# Reshaping a nanobody against a PIN domain protein

The target is a PIN domain-containing protein from Gammaproteobacteria.

Target sequence: MILVDTAIWVNHLHQRNEELSALLDNDAILIHPFVIGELACGSLRHRRRVLTGLHEIPSIDMVSNRGVMDFIERNALFSVGIGWIDAHLLAATARTEGCQLWTRDKRLQFQAERLNISHSCVYA

Starting nanobody, numbered sequentially along the chain: QVQLQESGGGLVQAGGSLRLSCAASGNISSIDDMGWYRQAPGKEREFVAGITLVGTGYADSVKGRFTISRDNAKNTVYLQMNSLKPEDTAVYYCAAVDSKRDDRYWGQGTQVTVSS

The predicted pose of the binder on its target:
């Protein structure tokens, strides 16, 4: 299973991403409620249809705010250039067996790699 | 710009050890995270080990055999590779990630060859 960050969703909604489309067709995608929330704060073409479609994707189990605070400390995720929502994505991915995080943010990707939960991608 | 220079690669027998070094220079004031990646012939580049200001992490295939360390005074990261296997044969790349910008920098790579 693959959890996809907000930026990949934004780009896909603007211009179809072939890998993401294939993974969706194979039921290999989970979505985080905070990713839906971030997308909802943006400018969405066909807003009602898009949000309805996002809610049909299986949701990853969230880690509580207290659980994410503990996850940050245990895994040294402070001072590494990632935000609160990023930490939630990492925590939810790490808690979900067989799940990997797909991101193009190089700082978030590095943390996912060292935690062994990164979806493989071509390095530049 | 940031420049990364790897050294310490070479030929070693299975069961042997090597120590890789990566020296960072240039505009390095916000370079806090560094790591090692490797690429075997015909395979994708893969993560090996990473170090932050306060933590480390390793790929499962190298845990217990490889150790990443840092000398902040020299802006240098090391990879101590013990109990080497033929499967560890690859070009090893140093990478650096800027904690304040979305930038990643790569070295040119150093060849590690493990003979059986």
């Amino acid at each position: 299973m693959i959890l996809v960050d907000t930026a990949i969703w934004v780009n896909h909604l603007h211009q179809r991403n072939e890998e993401l489309s294939a993974l969706l067709d194979n039921d290999a995608i989970l979505i985080h409620p905070f990713v839906i929330g971030e997308l909802a704060c943006g400018s969405l073409r066909h807003r009602r249809r898009v949000l309805t479609g996002l809610h049909e994707i299986p949701s990853i189990d969230m880690v509580s705010n207290r659980g994410v605070m503990d996850f940050i400390e245990r895994n040294a995720l402070f001072s590494v250039g990632i935000g609160w929502i990023d930490a939630h994505l990492l925590a939810a991915t790490a808690r979900t067996e067989g799940c990997q995080l797909w991101t193009r943010d190089k700082r978030l990707q590095f943390q996912a790699e060292r935690l062994n939960i990164s979806h493989s991608c071509v390095y530049a | 710009q940031v420049q990364l220079q790897e050294s310490g690669g070479g030929l070693v027998q299975a069961g042997g050890s090597l120590r890789l070094s990566c020296a960072a220079s240039g505009n390095i004031s916000s370079i806090d995270d560094m790591g090692w990646y490797r690429q075997a012939p015909g395979k994708e580049r893969e993560f090996v080990a990473g170090i932050t200001l306060v933590g480390t992490g390793y790929a499962d295939s190298v845990k217990g055999r490889f150790t990443i360390s840092r000398d902040n005074a020299k802006n240098t990261v090391y990879l101590q590779m013990n109990s080497l296997k033929p499967e560890d044969t690859a070009v090893y790349y140093c990478a650096a990630v800027d904690s304040k910008r979305d930038d990643r920098y790569w070295g040119q790579g150093t060849q590690v060859t493990v003979s059986s």

All structures and binding changes here are computed predictions, not measurements.

## 1. V54G

Problem: Does V54G, in the binder's CDR2 loop, strengthen, weaken or preserve binding?

Solution: It greatly strengthens predicted binding and is carried forward. Val54 rests against target Ala76 and Phe78, while glycine only grazes Ala76. Lost contact doesn't explain a gain; perhaps glycine allows a backbone shape that branched valine resists.

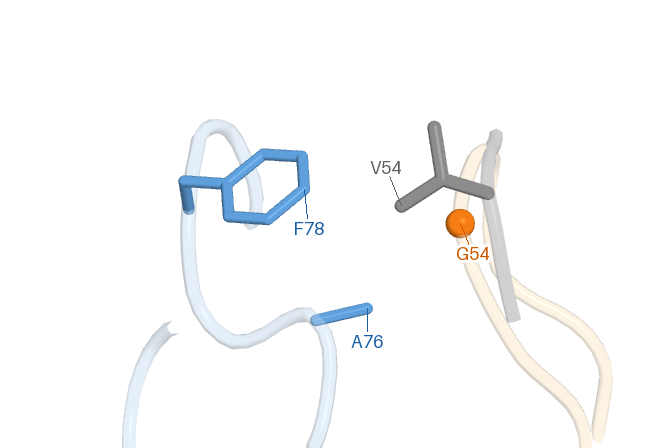
V54G beside target Ala76 and Phe78, with the old side chain gray, the new orange and target residues blue. Each close-up shows one of several predicted models, with close polar atoms joined by dashes; the text follows the consensus of the predictions, so the two can differ.

## 2. G35Y, G50A, D102V

Problem: In what direction, if any, would G35Y (CDR1), G50A (CDR2) and D102V (CDR3) move binding?

Solution: Sharply downward, by prediction, with no reliable bound arrangement. Both glycines lie beside target Phe110, where side chains may not fit. Valine also cannot reproduce Asp102's salt bridge and hydrogen bond to target Lys106.

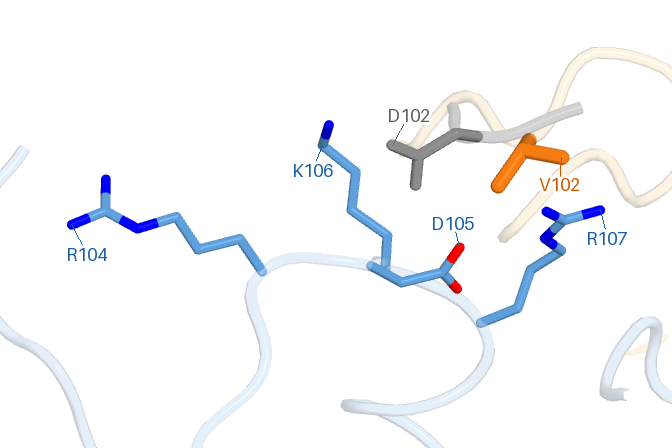
D102V overlaid on the earlier pose, near target Asp105, Lys106 and Arg107.

## 3. G35N, A59N, R101N

Problem: Do G35N, A59N and R101N push affinity up or down?

Solution: Far down, the prediction says, and the binder's placement becomes uncertain. The original residues only brush target Phe110, Asn116 and Arg107, respectively, so lost contacts explain little. Crowding at binder position 35 is one possibility.

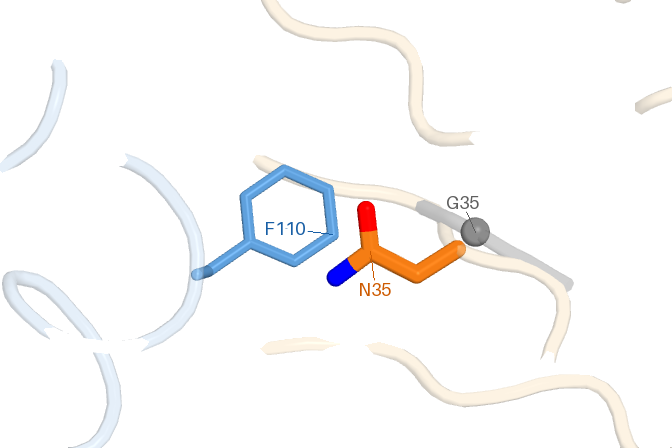
G35N overlaid on the earlier pose, near target Phe110.

## 4. G55A, D103E

Problem: Should G55A with D103E be considered a gain-of-binding variant?

Solution: Yes, it gains predicted binding and becomes the best design so far. Ala55 adds target Asn75 to its light contacts with Ala76 and Arg114, while Glu103 still skims target Lys106. Elsewhere, binder Asp33 and Ser99 settle against target Val80, and binder Leu53 against target Phe78. That closer fit may explain the gain, though neither swap can claim it alone.

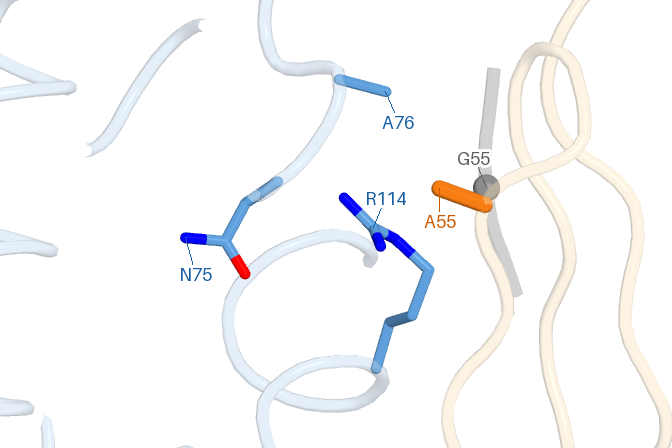
G55A with target Asn75, Ala76 and Arg114.

## 5. G50D, I51L, L53E

Problem: Do the CDR2 swaps G50D, I51L and L53E strengthen, weaken or preserve binding?

Solution: They severely weaken it, by this estimate, leaving no dependable pose. Binder Gly50 and Ile51 lightly touch target Phe110 and Arg114, and binder Leu53 leans on target Phe78. Burying new charges beside those aromatic rings could be costly.

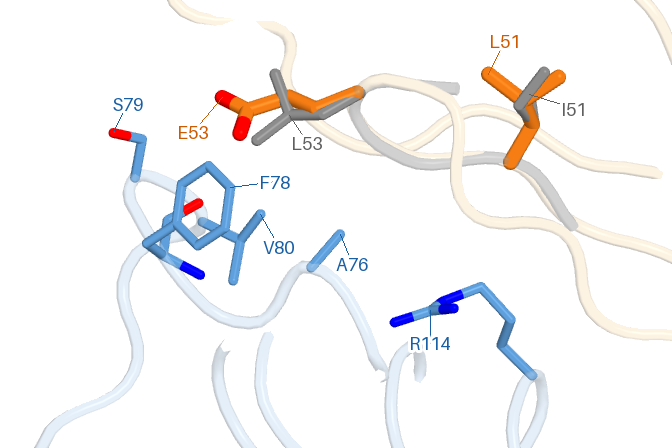
L53E and I51L overlaid on the earlier pose, near target Phe78, Val80 and Arg114.

## 6. D33I, V97D, R101E

Problem: Which way, if any, would D33I, V97D and R101E move binding?

Solution: Steeply downward in the model, which finds no convincing complex. Isoleucine cannot make Asp33's hydrogen bond to target Gln111, and V97D puts charge where valine meets target Arg107 and Phe110. Either could hurt, as could reversing binder Arg101's charge, though it only grazes target Arg107.

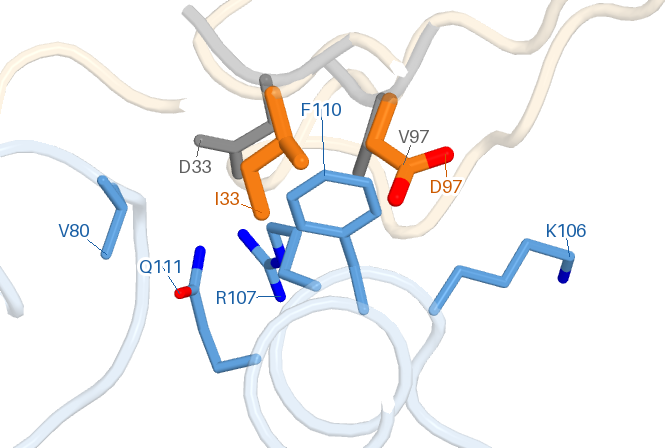
D33I and V97D overlaid on the earlier pose, near target Arg107, Phe110 and Gln111.

## 7. D32S, D102N, E103D

Problem: Would you expect D32S, D102N and E103D to push affinity up or down?

Solution: Up, by prediction, making this the best design so far. Binder Asp102 forms a salt bridge with target Lys106 but sits near the target's like-charged Asp105. Neutral Asn102 gives up the bridge, keeps the hydrogen bond to Lys106's backbone, and bonds to target Arg107's backbone and side chain.

That trade plausibly helps, although it isn't tested alone. Ser32 lightly touches target Ser79 and Val80, position 103 returns to aspartate, and binder Leu53 loses its packing against target Phe78.

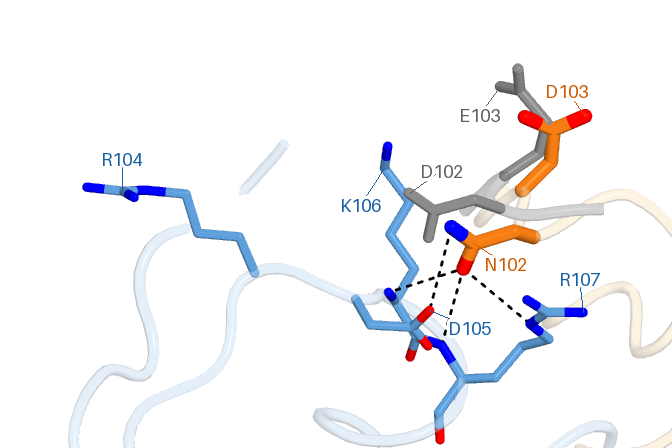
D102N and E103D with target Asp105, Lys106 and Arg107.

## 8. D33P, A55G

Problem: Does D33P with A55G count as a gain-of-binding variant?

Solution: No, predicted binding is about the same, and neither swap is kept. Pro33 still sits against target Val80 and Phe110 but loses the Gln111 hydrogen bond, suggesting that bond is dispensable here. Gly55 gives up a faint contact with target Asn75.

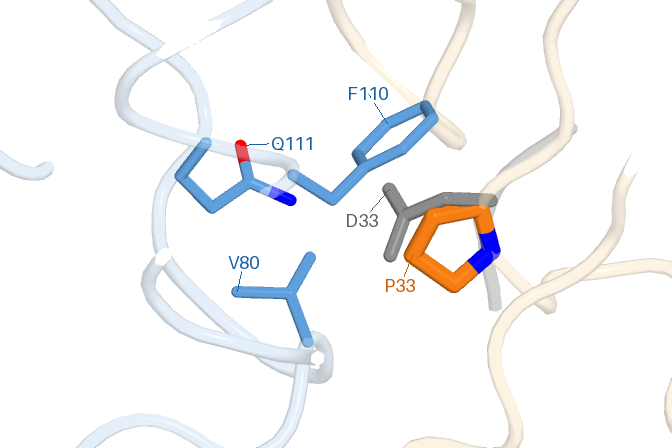
D33P with target Val80, Phe110 and Gln111.

## 9. R104K

Problem: Does R104K, in the binder's CDR3, strengthen, weaken or preserve binding?

Solution: It preserves it, by this estimate, and arginine stays. Lysine loses hydrogen bonds to target Gln109 and the Lys106 backbone, yet retains packing against Lys106 and the salt bridge to target Glu113. A long, positive side chain may be what matters.

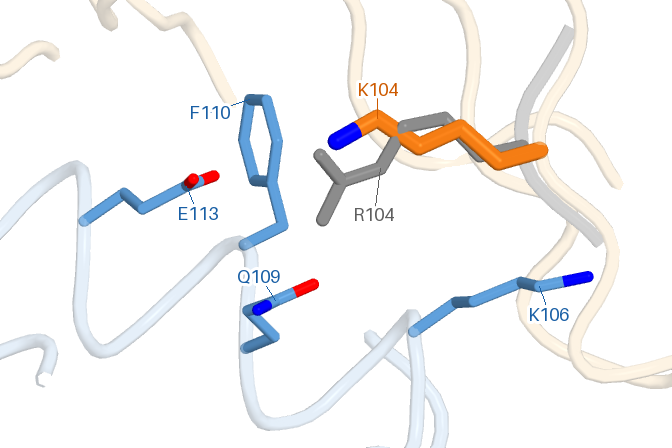
R104K with target Lys106, Gln109, Phe110 and Glu113.

## 10. G54N

Problem: In what direction, if any, would G54N move binding?

Solution: Predicted binding stays put, so glycine remains. Asn54 reaches target Phe78, while binder Ser99 loses its packing against target Val80. Asparagine, like glycine, tolerates backbone shapes that valine disfavors, so loop geometry may matter more than size.

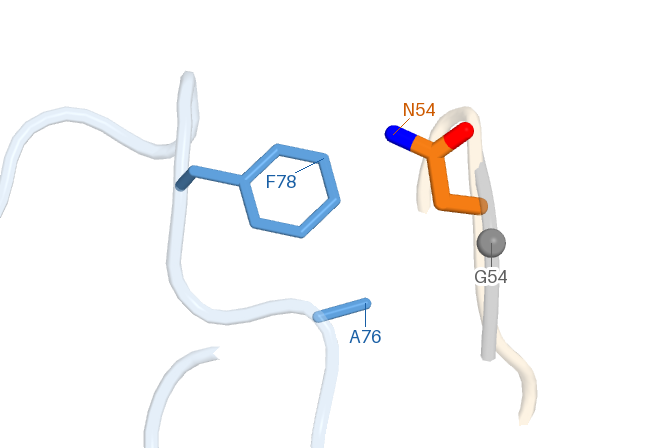
G54N with target Ala76 and Phe78.

## 11. G50L

Problem: Does G50L push affinity up or down?

Solution: Far down, as modelled. Leucine presses against target Phe110 and Arg114, which glycine merely brushes. Meanwhile, binder Asp60 loses a hydrogen bond to target Asn116, and binder Arg104 its packing against target Lys106. The added bulk seems to shift the surrounding interface.

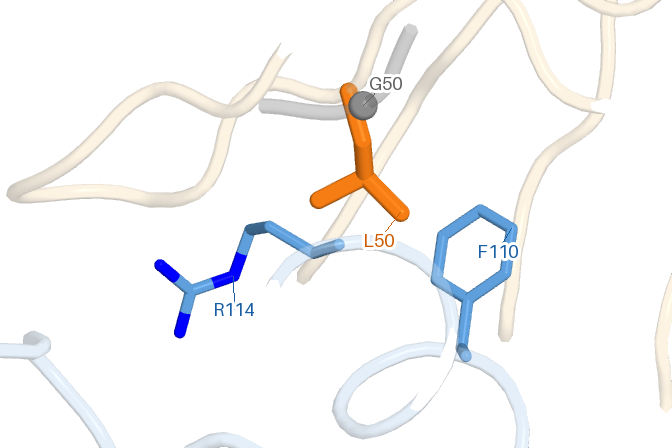
G50L with target Phe110 and Arg114.

## 12. D33N, T52R, N102M

Problem: Do D33N, T52R and N102M make a gain-of-binding variant?

Solution: No, predicted binding falls heavily, and no trustworthy pose emerges. Binder Thr52 lies against target Arg114, which could repel another arginine. Methionine lacks Asn102's hydrogen-bonding amide, and D33N removes a charge beside target Gln111. Their effects cannot be separated.

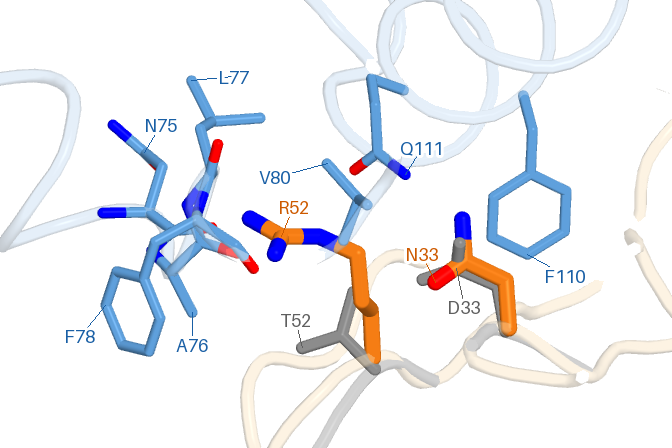
T52R and D33N overlaid on the earlier pose, near target Phe78, Val80, Phe110 and Gln111.

## 13. D33N, G50D, D103Y

Problem: Do D33N, G50D and D103Y strengthen, weaken or preserve binding?

Solution: They greatly weaken it, by this estimate, leaving the pose unresolved. Asp50 is a reasonable suspect, adding bulk and charge beside target Phe110. Binder Asp103 hardly touches target Lys106, but neither its swap nor D33N is cleared.

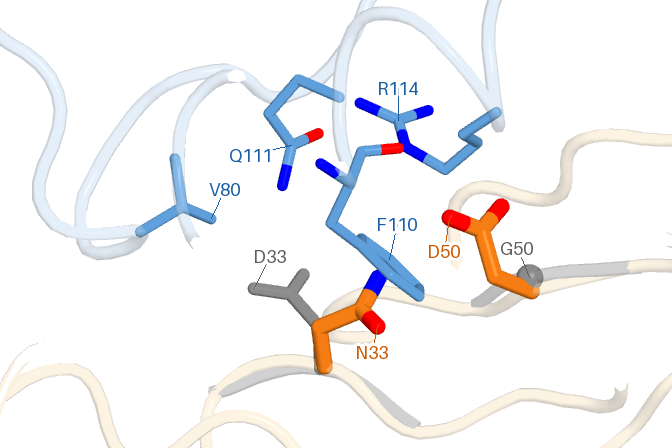
D33N and G50D overlaid on the earlier pose, near target Val80, Phe110, Gln111 and Arg114.

## 14. G50D, T52F, R104Y

Problem: Where, if anywhere, would G50D, T52F and R104Y move binding?

Solution: Far downward, by prediction, without a credible docking arrangement. Asp50 and Phe52 may crowd target Arg114, while tyrosine cannot replace binder Arg104's salt bridge to target Glu113.

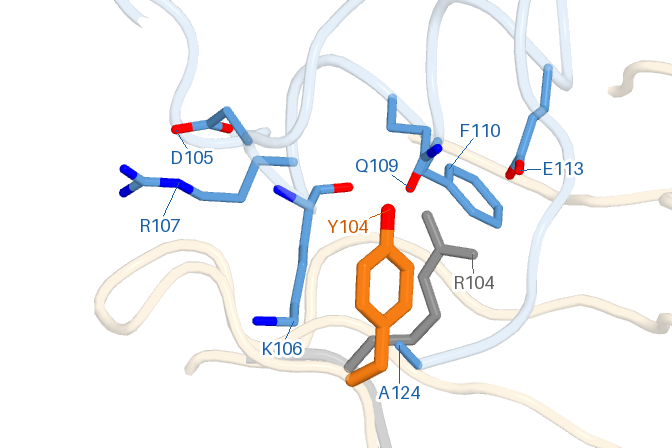
R104Y overlaid on the earlier pose, near target Lys106, Gln109 and Glu113.

## 15. S32N

Problem: Would S32N push affinity up or down?

Solution: Neither, the prediction suggests, so serine stays. Asn32 turns a glancing contact into a hydrogen bond with target Ser79's backbone. That bond may merely replace one with water.

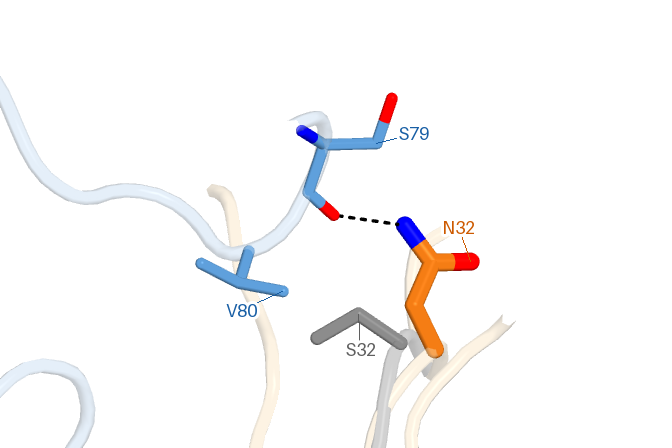
S32N with target Ser79 and Val80.

## 16. G54R, R104L

Problem: Should G54R with R104L be considered a gain-of-binding variant?

Solution: No, it loses predicted binding. Arg54 finds no lasting partner. Leu104 nestles against target Lys106 and Tyr123 but forfeits arginine's hydrogen bonds and its salt bridge to target Glu113. Since lysine is tolerated there, the missing charge is a plausible cause, though G54R may contribute.

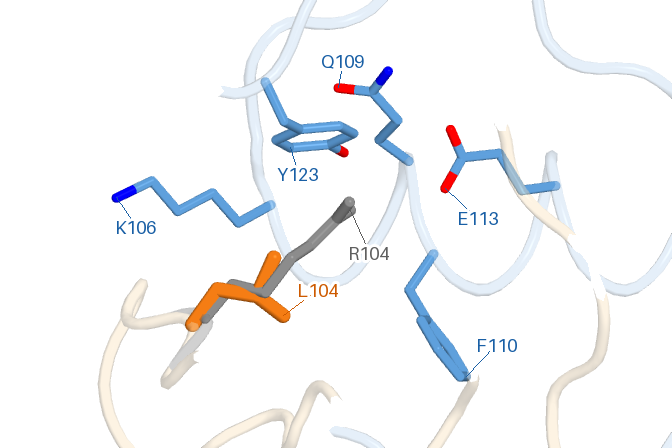
R104L with target Lys106, Glu113 and Tyr123.

## 17. G35A, N102L

Problem: Do G35A and N102L strengthen, weaken or preserve binding?

Solution: They weaken it drastically, by this estimate, and the binder cannot be placed reliably. Leucine cannot make Asn102's side-chain hydrogen bonds around target Lys106 and Arg107, and even alanine may crowd target Phe110.

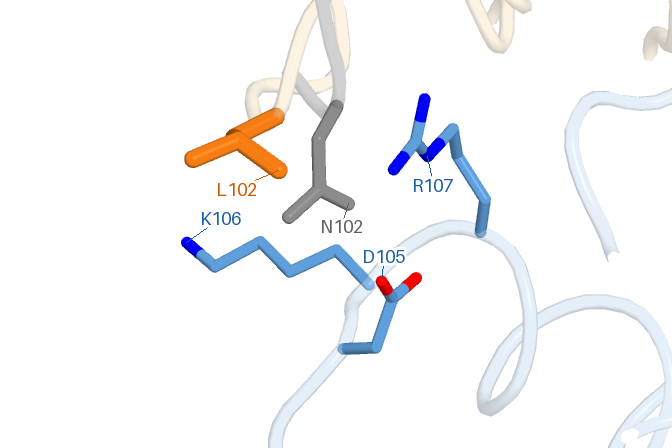
N102L overlaid on the earlier pose, near target Asp105, Lys106 and Arg107.

## What this target wants

The best design overall is variant 7, carrying D32S, V54G, G55A and D102N. It is predicted to bind far better than the starting nanobody.

Final sequence: QVQLQESGGGLVQAGGSLRLSCAASGNISSISDMGWYRQAPGKEREFVAGITLGATGYADSVKGRFTISRDNAKNTVYLQMNSLKPEDTAVYYCAAVDSKRNDRYWGQGTQVTVSS

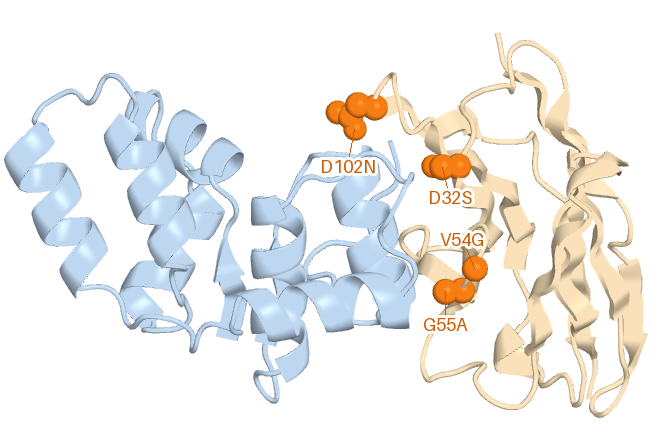
The final complex, with the target pale blue, the binder pale orange and side chains that differ from the start as orange spheres.

The predictions favor a binder that grips the target helix from Lys106 to Arg114. In CDR3, that means a neutral hydrogen-bonding residue at 102, a long positive one at 104 for target Glu113, and nonpolar Val97 against target Arg107 and Phe110. Elsewhere, they favor a compact residue at binder position 33 against target Val80 and Phe110, and glycine or asparagine over valine at binder position 54.

Binder Tyr37, Phe47 and Thr52 cover target Glu113 and Arg114, while binder Arg45 and Trp106 meet target Tyr123, though none is tested individually.

The predictions disfavor bulk at binder position 50. Less certainly, because those swaps come in groups, they also disfavor enlarging binder Gly35 or Thr52, charging positions 53 or 97, placing hydrophobic residues at 102, and removing the positive charge at 104.